Client: How does a nanobody grip a patch of greasy helices fringed with charged side chains? The target is a DUF3310 domain-containing protein from Pseudomonadales.

Target: MVNHPPHYTGHPSGVECIEVAEHLPFCLGNAFEYLYLRDAKGNPLENIEKAIWYVNRHQETYPDKPALPEEAREALGMIVVHEPHPFGAAMLLIAGPQQCGSYDACMEMLKAEAERLRSGAAPRQAA

Starting nanobody: EVQLVESGGGLVQAGGSLRLSCVASGILSDGIILAWYRQPPGNERDWVATIYRSATKYADSVKGRFTVSRDNAKNTLYLQMNSLEPEDTATYYCWDYNRLIWGQGTLVTVSS

Folding the sequences together gives this model.
Amino acid sequence: MVNHPPHYTGHPSGVECIEVAEHLPFCLGNAFEYLYLRDAKGNPLENIEKAIWYVNRHQETYPDKPALPEEAREALGMIVVHEPHPFGAAMLLIAGPQQCGSYDACMEMLKAEAERLRSGAAPRQAA
Amino acid sequence: EVQLVESGGGLVQAGGSLRLSCVASGILSDGIILAWYRQPPGNERDWVATIYRSATKYADSVKGRFTVSRDNAKNTLYLQMNSLEPEDTATYYCWDYNRLIWGQGTLVTVSS
């Protein structure tokens, strides 16, 4: 049995997903990870759709999230600097400070990207 | 409500330089991630550069020619564009990742 390693470092930032995700509630941590790894495993479209599902699930059940500690905020910023729109914005809305309507905005952006991919557009990758 | 206003665009000859400014009506603290995008005529918006604190990233097409910077005391994001080429012709937009707002754009035309 091979568990997915919790500290994948293939992202252009060189920052591991777990540096942010371990500080998030379960569903938001999963959503963040699906976006972070969207091009490393599986199908980018499916990964975006799973992230949307997890954001929606979090919003439906217990939408609060704790503030990230300083090191995790720095890690988040370093990851996002390498992310094209909408993924950088979506990751900020998932892991950053909670704002009114932030989960809806996150899901709207990701749904638009999912539709773009369904129409045959190329995936947008971290650089 | 925070607004972003770009300025500094214009007509410039190839090889020339131009500095764009993006002034925010609200505070641009170090925690705000800011970017420049550009939209060539008839095309989609393309990412140009992103800045978070001192960390910067650039599209390959502009590396070594463009420099993004910020002055938080003036609530301003800058894009210094050197060695301009006709392919740099576009409307340039600033983007605030945290607030999800775009500026209205400033047109840069590079003539050969």

Consultant: It has to cover nonpolar surface while giving nearby polar groups partners to replace water. Every structure and outcome here is a computer prediction, with nothing measured. Numbering runs sequentially along each chain.

Client: What about I51->V with Y52->E, in the binder's CDR2?

Consultant: That is expected to hurt badly, and the model cannot place the mutant reliably. Binder I51 only grazes target V81, but Y52 lies against target G77, M78 and V81. A carboxylate probably suits that nonpolar patch poorly, though the swaps are not separated.

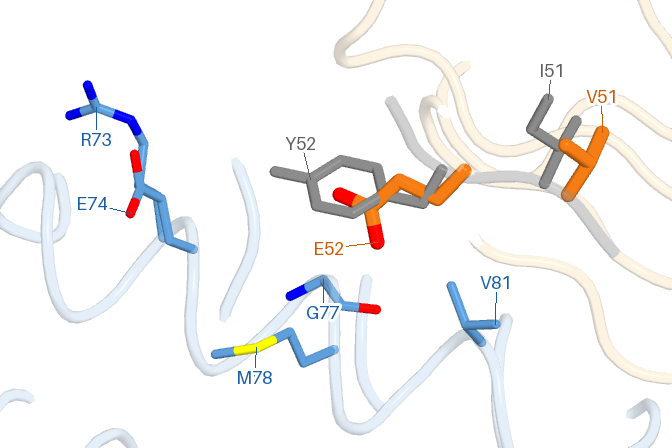
Y52->E and I51->V near target E74, G77, M78 and V81, with old side chains gray, new ones orange and target residues blue. Throughout, dashed lines are the polar contacts of just the one model drawn; the text counts only contacts that most of the models share.

Client: And Y52->W with N98->H in CDR3?

Consultant: This pair is expected to help. Tryptophan keeps tyrosine's contacts and reaches target E74 too. Binder 98 trades a backbone hydrogen bond to target Q99 for packing on L92, while binder A55 loses target M78. Either ring may help by covering more surface. This becomes the parent sequence.

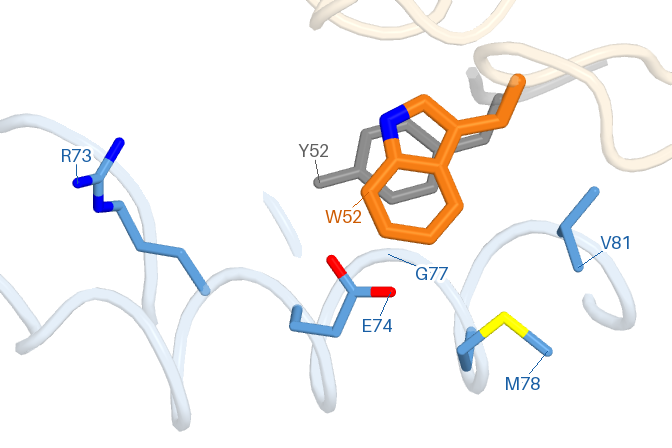
Y52->W beside target E74, G77, M78 and V81.

Client: From there, W52->N and H98->E?

Consultant: They are expected to hurt severely, leaving no trustworthy pose. Both replace rings that rest on the target's helices with smaller polar groups, which presumably cover them less well.

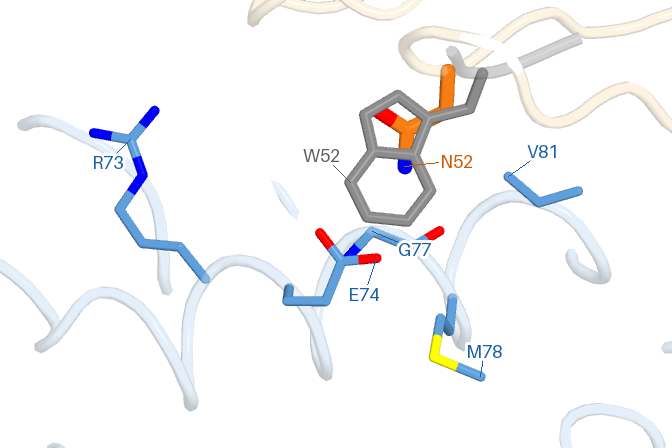
W52->N near target E74, G77, M78 and V81.

Client: How about I33->V in CDR1 with Y97->F in CDR3?

Consultant: Expect them to hurt a great deal. Both positions lose target V80, and phenylalanine, lacking the hydroxyl, drops the hydrogen bond to target E83's backbone, though it gains A89. The pose shifts, and binder framework residue E44 loses its salt bridges to target R116 and R124. New contacts elsewhere apparently fail to compensate.

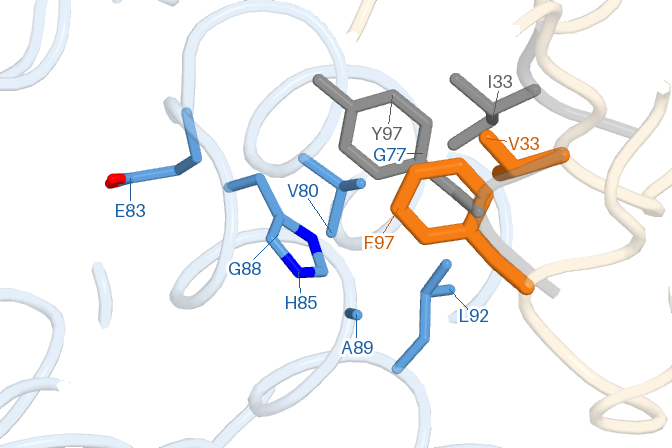
Y97->F and I33->V with target V80, E83, G88, A89 and L92.

Client: W52->Y together with L100->M?

Consultant: This mutant is expected to hurt heavily, with no dependable pose. It shrinks the ring at 52 and puts a flexible chain where CDR3's leucine meets target L93. The blame could lie with either.

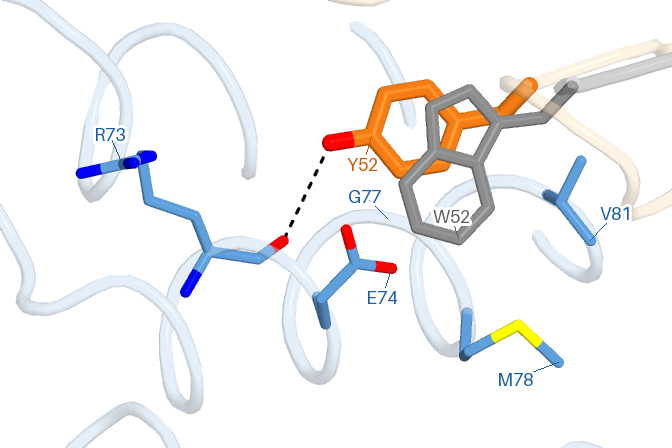
W52->Y near target E74, G77, M78 and V81.

Client: Suppose W52->Y comes with H98->Q instead.

Consultant: That is expected to hurt. Tyrosine holds target G77 and V81 but loses E74 and M78, and glutamine merely brushes target L92 and Q99. Packing thins at both positions.

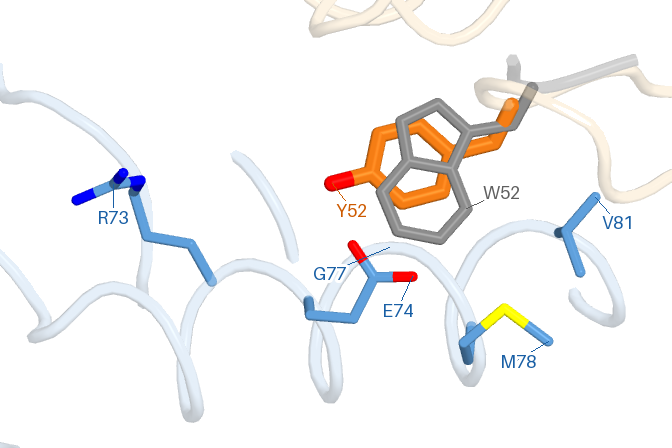
W52->Y against target E74, G77, M78 and V81.

Client: What does Y97->M do alone?

Consultant: It is expected to help. Methionine gives up the hydrogen bond to target E83 but keeps V80, G88 and L92 and adds A89. A flexible nonpolar chain seems to fit this pocket well enough to make the bond dispensable. The parent sequence now carries M97.

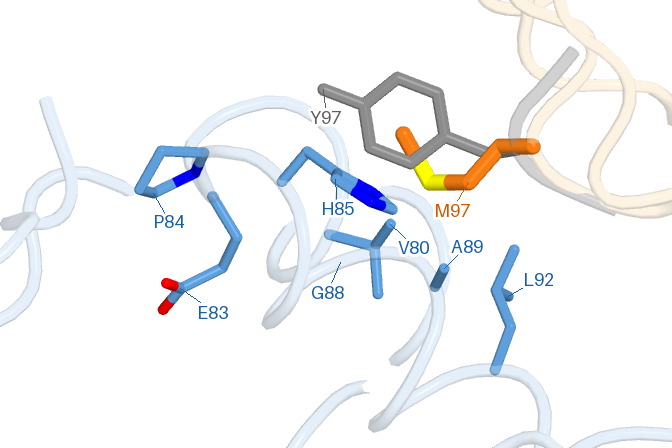
Y97->M among target V80, E83, G88, A89 and L92.

Client: And W52->Y by itself?

Consultant: It is expected to hurt, even though tyrosine forms a hydrogen bond with target E74 and still touches G77, M78 and V81. This isolates position 52, where tryptophan's broader face is likely worth more than an exposed hydrogen bond.

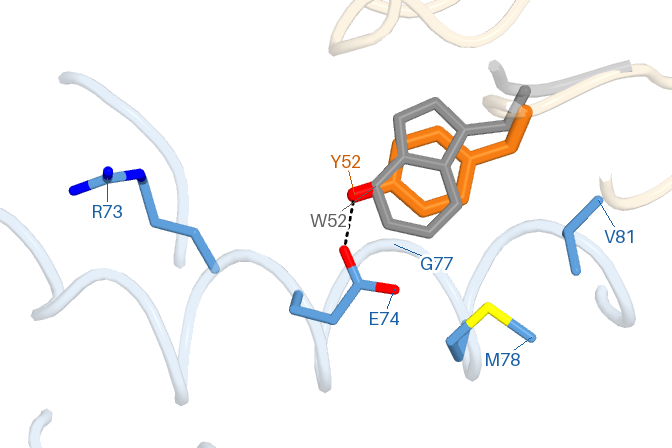
W52->Y alongside target E74, G77, M78 and V81.

Client: What of W52->H with H98->K?

Consultant: They are expected to hurt sharply, and no convincing pose emerges. Histidine offers the target's helix a much smaller ring, and lysine brings a charge toward target L92. Both are plausible costs.

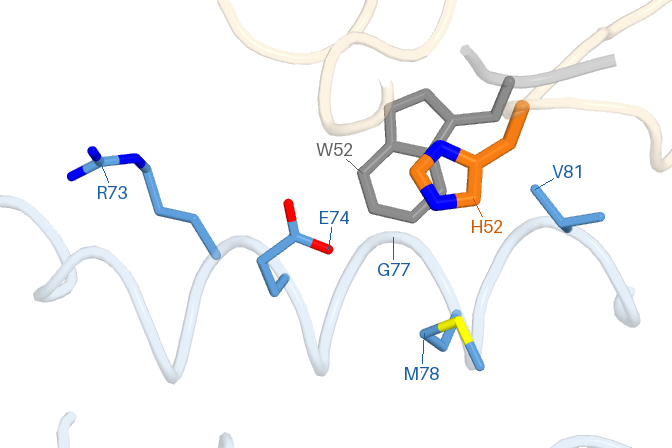
W52->H near target E74, G77, M78 and V81.

Client: T50->M in CDR2, plus H98->V?

Consultant: Again the swaps are expected to hurt badly, with the pose uncertain. Binder T50 sits against target V81, where methionine may be too long, while valine may be too short to reach target L92.

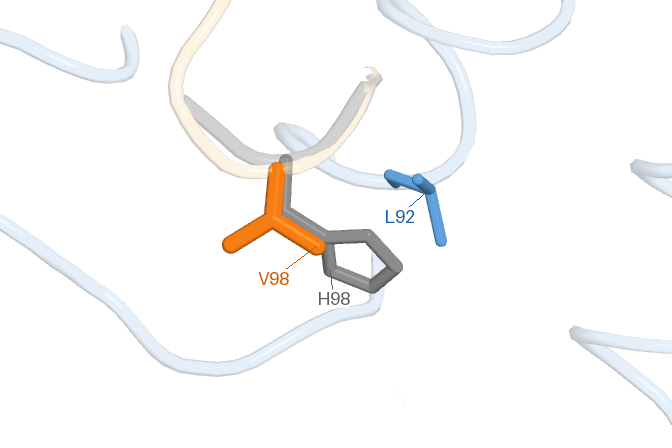
H98->V near target L92, with the mutant overlaid on the parent sequence's pose.

Client: How does M97->Y with H98->F fare?

Consultant: It is expected to hurt greatly. Tyrosine regains the bond to target E83's backbone but loses V80, and phenylalanine leaves target L92 for P97. Since the binder accommodates Y97 beside H98, I suspect the phenylalanine or the pairing.

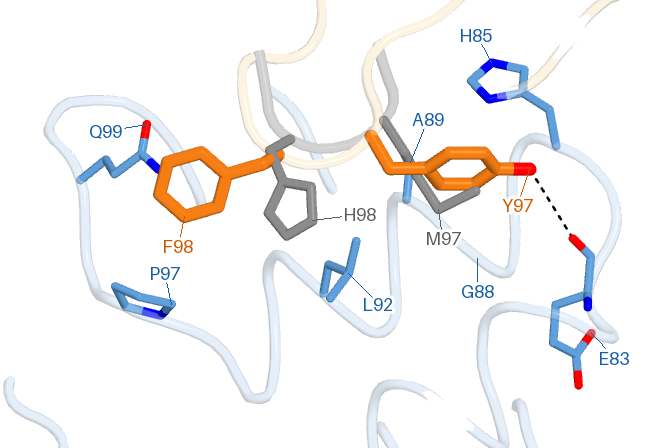
M97->Y and H98->F with target E83, G88, A89, L92 and P97.

Client: Take I33->G with L100->F.

Consultant: That combination is expected to hurt severely, and the model finds no firm placement. Glycine removes the side chain covering target V80 and L92. Phenylalanine may also crowd target L93 and M109, which the parent sequence's leucine touches.

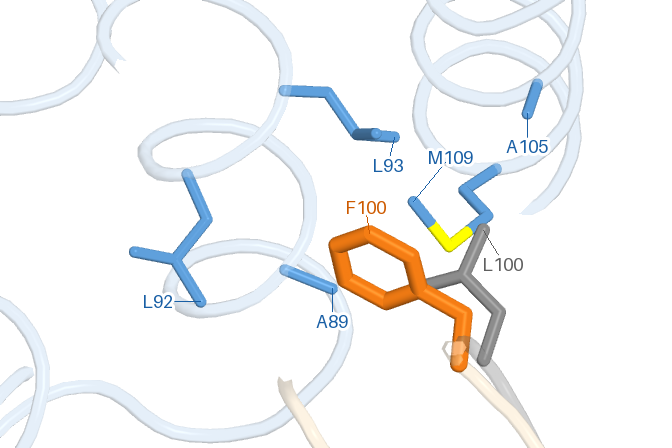
L100->F near target L93 and M109, with the mutant overlaid on the parent sequence's pose.

Client: And T50->M with L100->I?

Consultant: These too are expected to hurt heavily, without a credible pose. Isoleucine branches closer to the backbone, perhaps spoiling the fit against target L93 and M109. T50->M now appears in two poor mutants, though never alone.

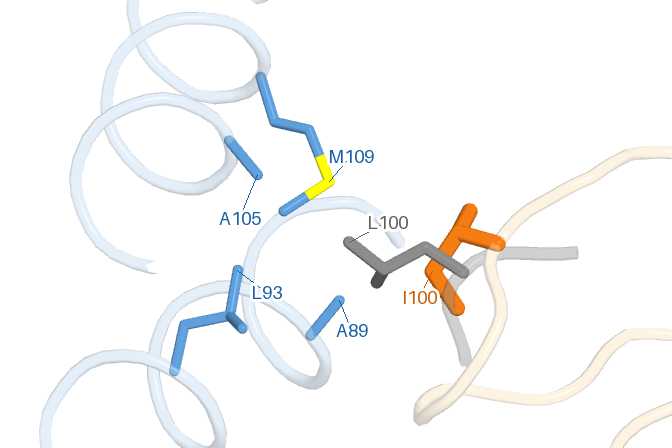
L100->I near target L93 and M109, with the mutant overlaid on the parent sequence's pose.

Client: What happens with W52->M and K57->T, both in CDR2?

Consultant: They are expected to hurt a lot, and the pose is unresolved. Methionine is nonpolar but lacks tryptophan's flat face, and threonine may fall short of target H82, which the lysine rests on.

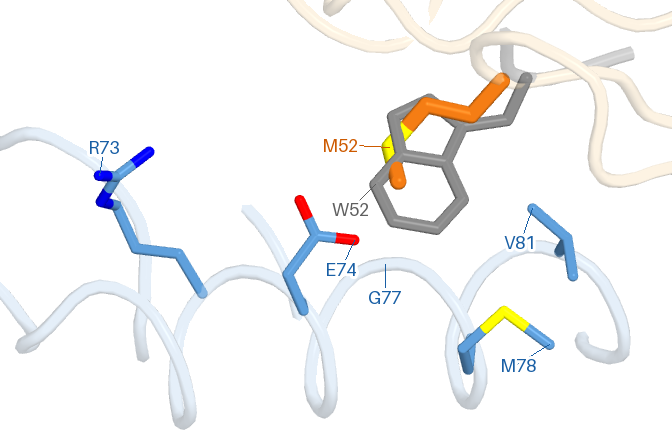
W52->M near target E74, G77, M78 and V81.

Client: I32->N in CDR1 with K57->N?

Consultant: This mutant is expected to help. Binder 32 has no steady target contact either way. N57 still packs on target H82, adds V81, and makes hydrogen bonds to H82 and the backbones of V81 and A127. An amide both donates and accepts, so it is the likelier contributor, though not isolated. Binder R53 also gains a salt bridge to target E70, and binder A55 recovers target M78. Both swaps join the parent sequence.

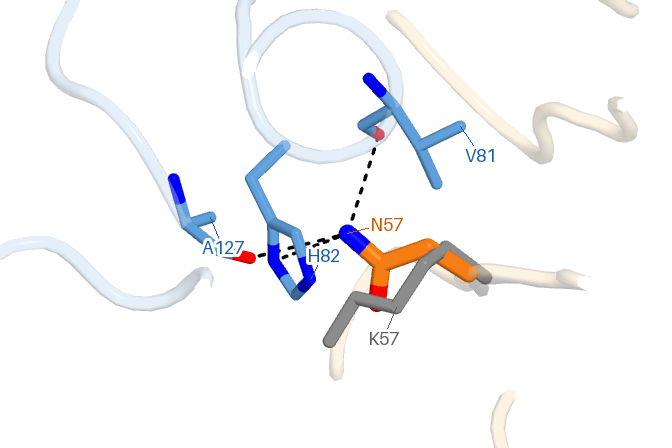
K57->N beside target V81, H82 and A127.

Client: What about R53->K in CDR2 with M97->Y?

Consultant: The pair is expected to help, and is kept. Lysine retains the salt bridge to target E74 but loses E70. Tyrosine keeps methionine's packing partners and restores the bond to target E83's backbone, while binder L100 loses target M109. The contacts don't clearly explain the gain: methionine wins at 97 in an earlier setting, so the lysine or the changed surroundings may matter.

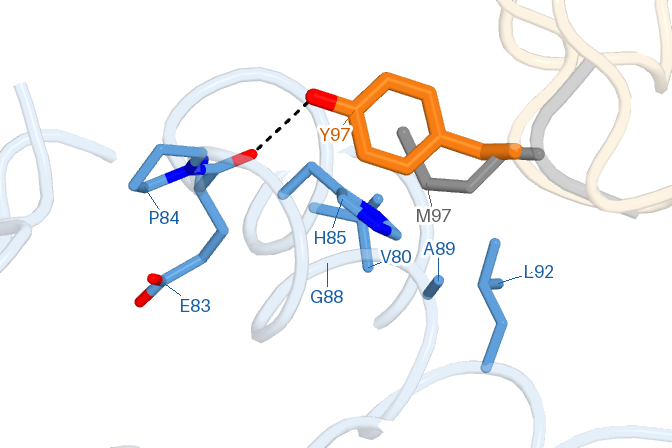
M97->Y among target V80, E83, G88, A89 and L92.

Client: Which design comes out best overall?

Consultant: That mutant, with a confidently modelled interface and predicted binding far better than the start's. It carries I32->N, Y52->W, R53->K, K57->N and N98->H.

Final nanobody: EVQLVESGGGLVQAGGSLRLSCVASGILSDGNILAWYRQPPGNERDWVATIWKSATNYADSVKGRFTVSRDNAKNTLYLQMNSLEPEDTATYYCWDYHRLIWGQGTLVTVSS

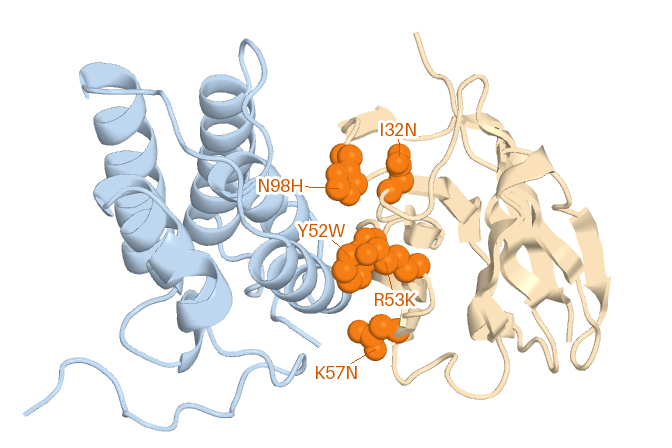
The final complex, target pale blue and binder pale orange, with side chains that differ from the start as orange spheres.

Client: So what does this target want from a binder?

Consultant: The predictions favor a broad aromatic face at binder 52, with tryptophan across target G77, M78 and V81. Binder 97 suits tyrosine or methionine, depending on context, packed against target V80, G88, A89 and L92. Binder I33, T50, H98 and L100 complete the cover of the helices, and binder Y37, W95 and W102 surround target H85. At the edges, the favored design has a positive charge at 53 for target E74, an amide at 57 for target H82 and nearby backbone, and E44 for target R116 and R124.

The predictions argue against smaller side chains at 52. With less certainty, since those swaps come in pairs, they also discourage charges at 98, trimming 33, lengthening 50 and reshaping the leucine at 100.